Side-chain swaps in a nanobody against ribonuclease VapC

The target was ribonuclease VapC from Acidobacteriota: MTSILIDSDILIEVSRGRDAGLVTKWDSLARSQAVLVCSPVTVAELWHGARPQEHKILEDLFAVIQCVPIDLEIGRRAGDYLRVFAKSHSVELGDALIAATASLHGLELWTRNRRHYPMKGLAFF

The starting nanobody, numbered sequentially, was: QVQLQESGGGLVEAGGSLRLSCLGSGLTSSFRVVGWFRQAPGKEREFVASISVREGSTNYADSVKGRFTISRDNAKNTVYLQMSSLKPEDTAVYYCAGYPGVLPSVWGQGTQVTVSS

Backbone model:
């Protein structure tokens, strides 16, 4: 059973339907035994950028995704990541929180922006 | 309300070609993506190709890359699957599916493609 933490860039492109490959890959995963999860960071980013006509699509999207809450341990690990990588790799708070969530929960991170995730030991989907 | 109808299937010899059509009244206005899938007897339905109706972006399963081409004619509300260099393992019922959002809402009834060796 595969557990996939989905980054904002993936969900933005899926929700907008401009990349046929991502849309059909999403459908395949949603029908599979894979566990699809996201961070509250990602939820906030999607809703902040959403146009009114996209609200129904986002509701449908998040209906099949489990949200992993951010707790103290995730926050602490994200802080450690920022201490090491913020300047050298332009890692922002959101990226650090997503990476910490993936690391602490043993999740495979699905993203198009691997350059934002220089941390060792991350598994990518 | 929108219904999809596949056509163009049939019997063809290995190495041959077929063109499938997926037609739906309102296809271009109702869907963002149209996908082709196939199901051989005793197997799960598998992805073949997809196209974004407005942008024209395409994606293909590895097993068909270089042999199949998906295209659209928005004026005719039709998506095509051009199949070339057909192999016996391409034998299946081919379905098109319409994606108004992130999941398919409409499937066609399917068209049989049989490739003889």

All structures and binding outcomes here were predicted from modeled complexes, not measured.

With Y99Q, binding was likely to be far poorer. The binder's Tyr99, in CDR3, had rested against the target's Val23, Thr24 and Asp27 and hydrogen-bonded to Asp27. The variant could not be placed reliably, perhaps because glutamine can hydrogen-bond but offers no broad ring to cover this helix.

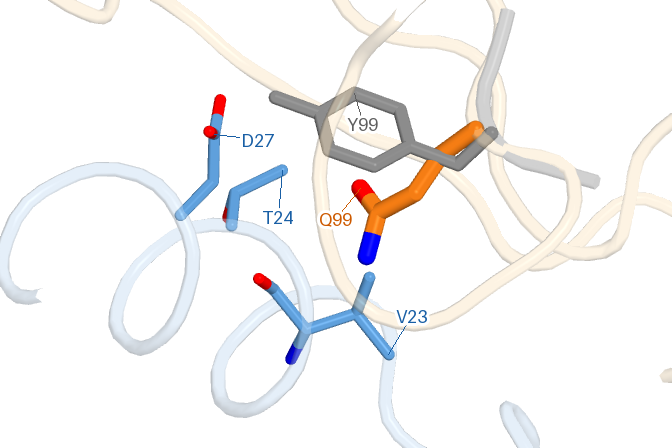
Y99Q on the earlier pose near Val23, Thr24 and Asp27, with the old side chain gray, the new one orange and target residues blue. Each close-up shows one of several predicted models, with close polar atoms joined by dashes; only those that persist from model to model count as bonds in the text.

For the Y99T variant, the interface was predicted to bind much worse, again without a dependable pose. Threonine kept a hydroxyl but was probably too short to span the same target residues.

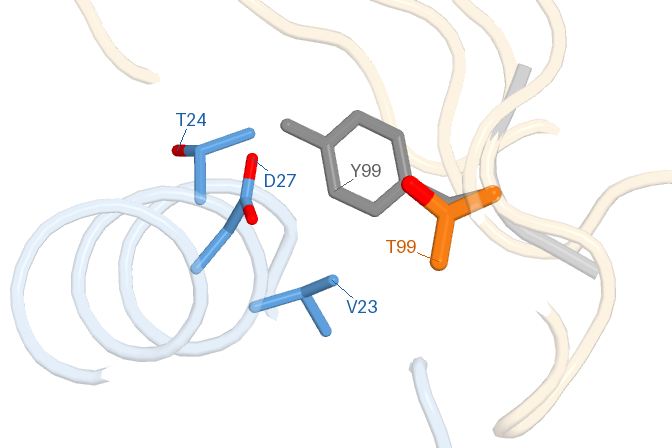
Y99T on the earlier pose near Val23, Thr24 and Asp27.

Binding-wise, the variant combining S50R and E55D was predicted to be badly impaired. In CDR2, Ser50 had hydrogen-bonded to the target's Thr24 and Ala20 backbone, while Glu55 lay against its Arg18. One side chain grew and the other shortened, but no trustworthy pose emerged and neither could be singled out.

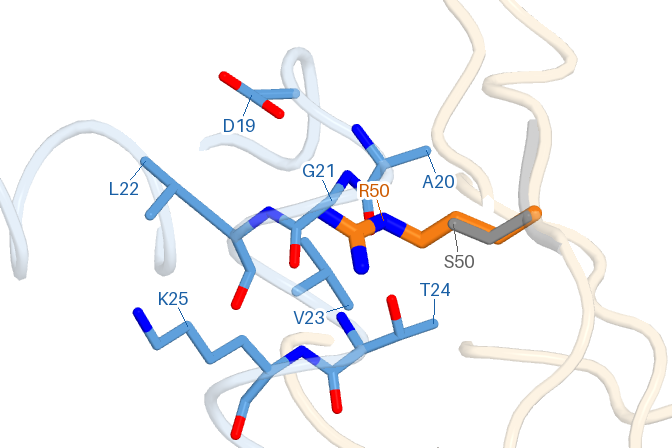
S50R on the earlier pose near Ala20, Gly21, Val23 and Thr24.

The S52D and V102M pair was classed as strongly affinity-reducing in the prediction. The binder's Ser52 had hydrogen-bonded to the target's Arg18 backbone, and Val102 had nestled against its Val14, Trp26 and Leu61. Either the new charge or the longer methionine might explain why the complex no longer settled into a clear arrangement.

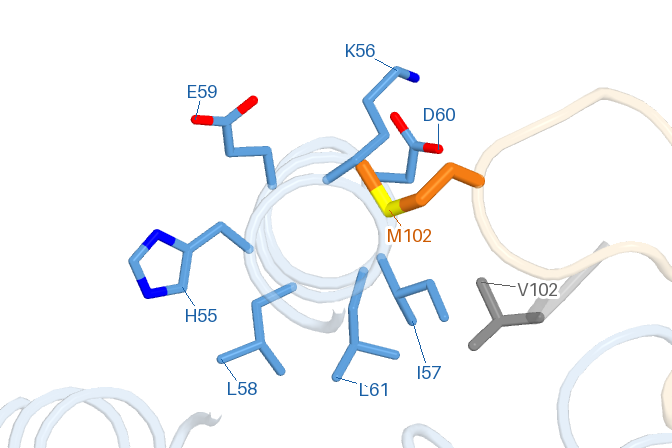
V102M on the earlier pose near Ile57, Asp60 and Leu61.

N59Y was evaluated for its effect on binding, and the computed call was favorable. Like the asparagine before it, this CDR2 tyrosine leaned on the target's Gly21, while the binder's Ser57 lost its hydrogen bond to the Arg18 backbone. These contacts did not explain the gain. The variant became the running best.

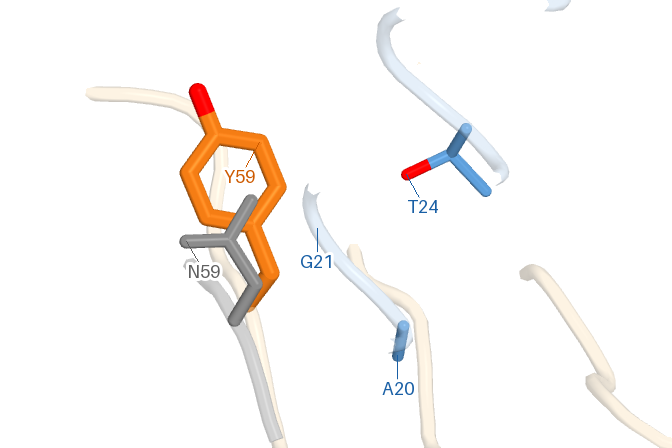
N59Y near Ala20, Gly21 and Thr24.

S50R, now alone, seemed to diminish predicted affinity sharply. The binder's small serine had sat close against the target's Ala20 and Thr24, and arginine yielded no convincing pose. There was probably too little room for a long, charged side chain.

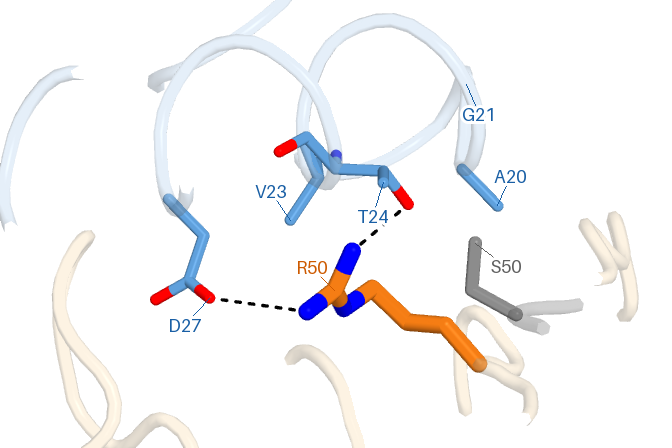
S50R near Ala20, Gly21, Val23, Thr24 and Asp27.

With E55W, binding was likely to be much poorer. In the running best, Glu55 both touched the target's Arg18 and formed a salt bridge with it. Tryptophan removed the charge and added bulk, either of which could have left the binding mode so uncertain.

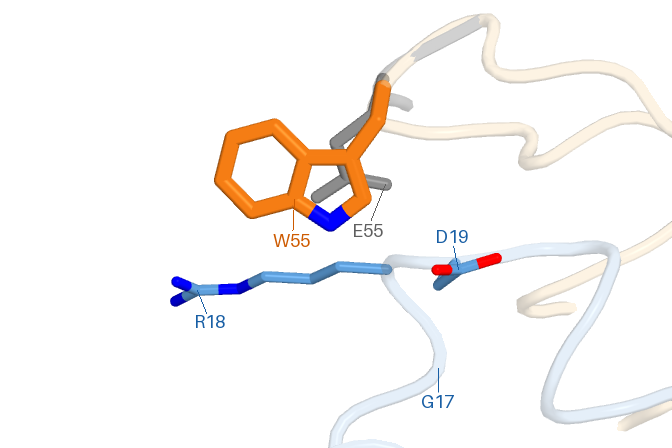
E55W on the earlier pose near Gly17, Arg18 and Asp19.

For the S57I variant, the modeled interface bound far worse. Ser57 in CDR2 had hydrogen-bonded to the target's Ala20 backbone. Isoleucine has no hydroxyl and is bulkier, a plausible reason why no reliable pose was found.

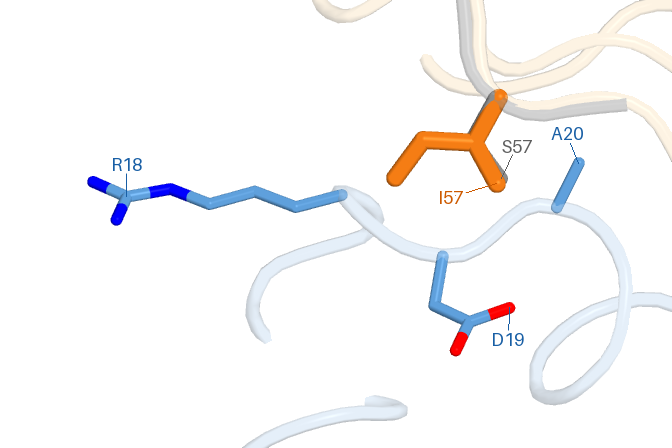
S57I on the earlier pose near Arg18, Asp19 and Ala20.

In predicted binding, the S105A variant was essentially unchanged. Neither serine nor alanine at this CDR3 position touched the target consistently, so there was apparently little to gain or lose. The swap was not kept.

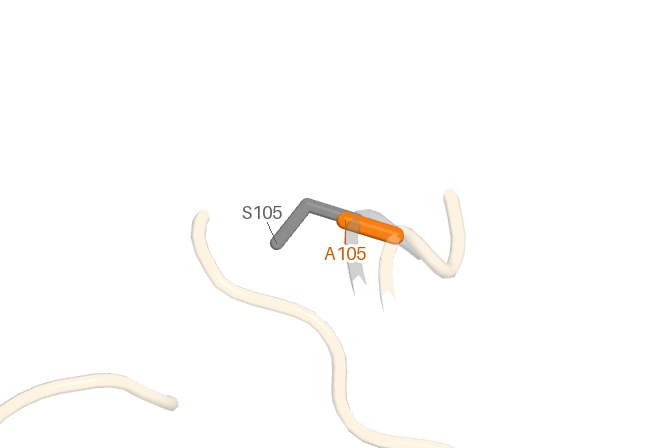
S105A, with no target residue close enough to be drawn.

The Y59N and V102I pair was classed as likely to reduce affinity greatly. It removed the binder's tyrosine from the target's Gly21 and enlarged the valine facing Val14, Trp26 and Leu61, leaving no credible pose. Because Asn59 had been tolerated in the starting design, suspicion fell on the extra bulk at 102, although both swaps could have contributed.

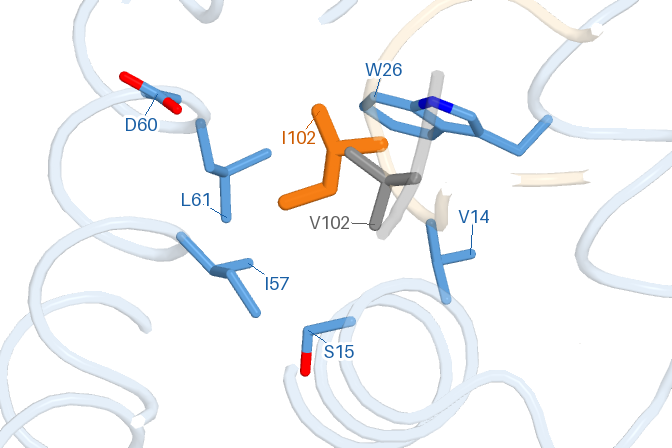
V102I near Val14, Trp26, Ile57 and Leu61.

L103Y and S105D were evaluated together, and the predicted effect on binding was favorable. In CDR3, Leu103 had only grazed the target's Asp27 and Ala30. Tyrosine lay against both, reached Trp26 and hydrogen-bonded to it, whereas Asp105 made no lasting contact. That suggested the ring and its hydroxyl mattered more, though neither swap was tested alone. Elsewhere, the binder's Tyr59 gained contact with Thr24, Val33 lost Ala20, and Ser50 lost its Ala20 hydrogen bond and its packing against Thr24. Both swaps entered the running best.

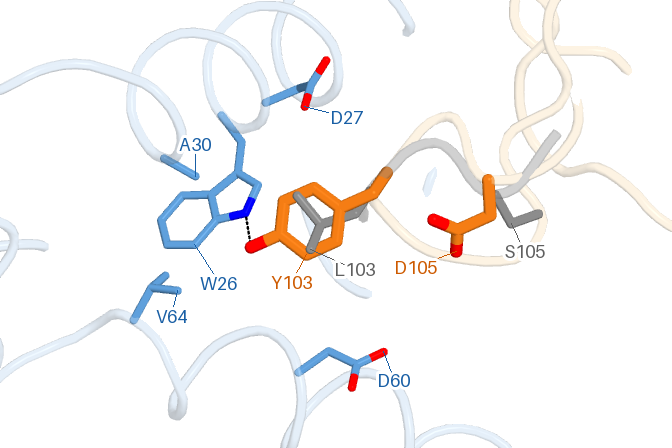
L103Y and S105D, with the target's Trp26, Asp27 and Ala30.

V33I seemed to leave predicted affinity intact. Val33 in CDR1 had touched the target's Val23, and isoleucine reached Ala20 as well. The added hydrophobic contact brought no evident benefit, so valine stayed.

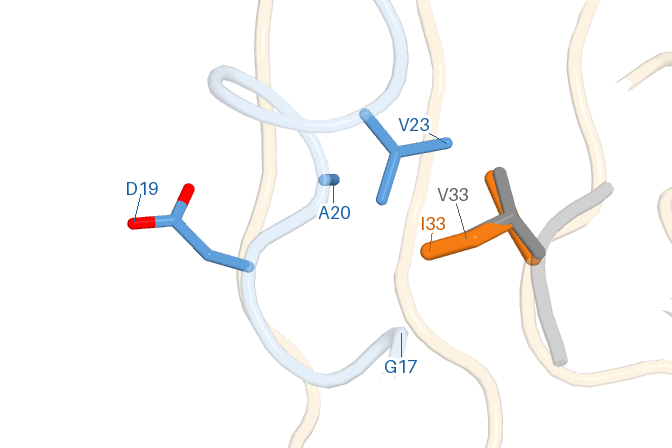
V33I near Ala20 and Val23.

With S52I and P104Q together, binding was likely to be far poorer. The first swap removed the hydroxyl at a position that had hydrogen-bonded to the target's Arg18 backbone. The second replaced a rigid CDR3 proline resting on its Asp27. Either could have cost the variant a well-defined pose.

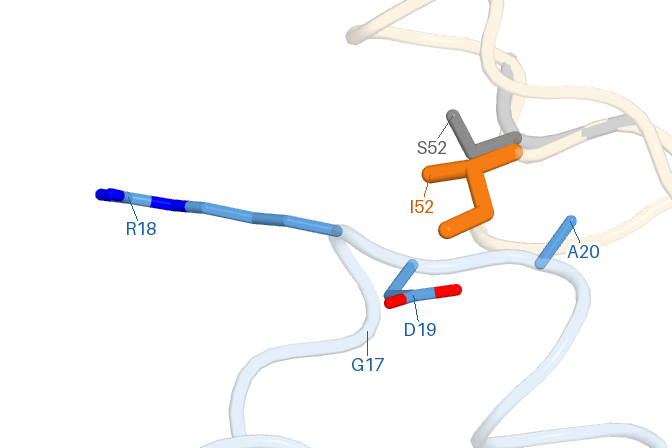
S52I on the earlier pose near Gly17, Arg18 and Asp19.

For the variant carrying Y59S and G101R, the interface was predicted to bind better. Gly101 in CDR3 had merely brushed the target's Ile57. Arginine stretched along Lys56, Ile57 and Asp60 and formed a salt bridge with Asp60. Ser59, by contrast, only skimmed Ala20, Gly21 and Thr24, where tyrosine had packed. The new charge pair was the likelier source of the gain, but it was not isolated. Elsewhere in the binder, Val33 regained Ala20, Tyr99 recovered its Thr24 contact and Asp27 hydrogen bond, and Val102 lost Val14. This became the running best.

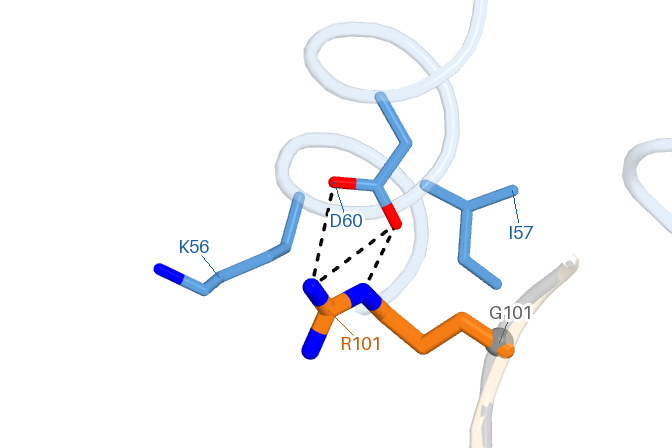
G101R near Lys56, Ile57 and Asp60.

Binding-wise, the E55Q and Y103G variant was expected to be severely impaired. Glutamine neutralized the side chain beside the target's Arg18, while glycine stripped away the ring that had covered its Trp26, Asp27 and Ala30. The pose became unreliable, and the two effects could not be separated.

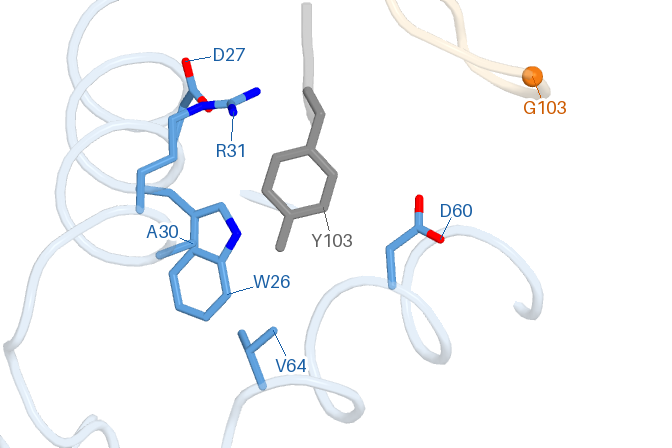
Y103G on the earlier pose near Trp26, Asp27 and Ala30.

The best design overall carried N59S, G101R, L103Y and S105D relative to the start. It was predicted to bind far better, and its interface was modeled with confidence.

Its sequence was: QVQLQESGGGLVEAGGSLRLSCLGSGLTSSFRVVGWFRQAPGKEREFVASISVREGSTSYADSVKGRFTISRDNAKNTVYLQMSSLKPEDTAVYYCAGYPRVYPDVWGQGTQVTVSS

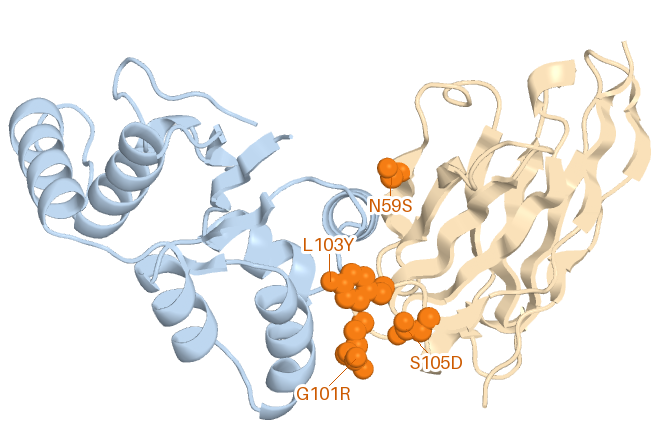
The final complex, with the target pale blue, the binder pale orange and side chains differing from the start as orange spheres.

The predictions favored a CDR3 that covered the target's helices: tyrosine at 99 over Val23, Thr24 and Asp27, arginine at 101 paired with Asp60, compact valine at 102 against Trp26 and Leu61, tyrosine at 103 bonded to Trp26, and proline at 104 against Asp27 and Arg31. Support for positions 101 to 104 came only from paired swaps.

Around the target's Arg18 loop and Ala20, the models favored small serines at binder positions 52 and 57 for backbone hydrogen bonds, with glutamate at 55 beside Arg18. The binder's Arg32, bonded to the Ser15 and Arg16 backbone, and Phe47, against Thr24, were never varied. Positions 33, 59 and 105 appeared more forgiving. The predictions argued against losing the ring at 99 or putting bulky side chains at 50, 55 or 57, and more tentatively against enlarging 52 or 102.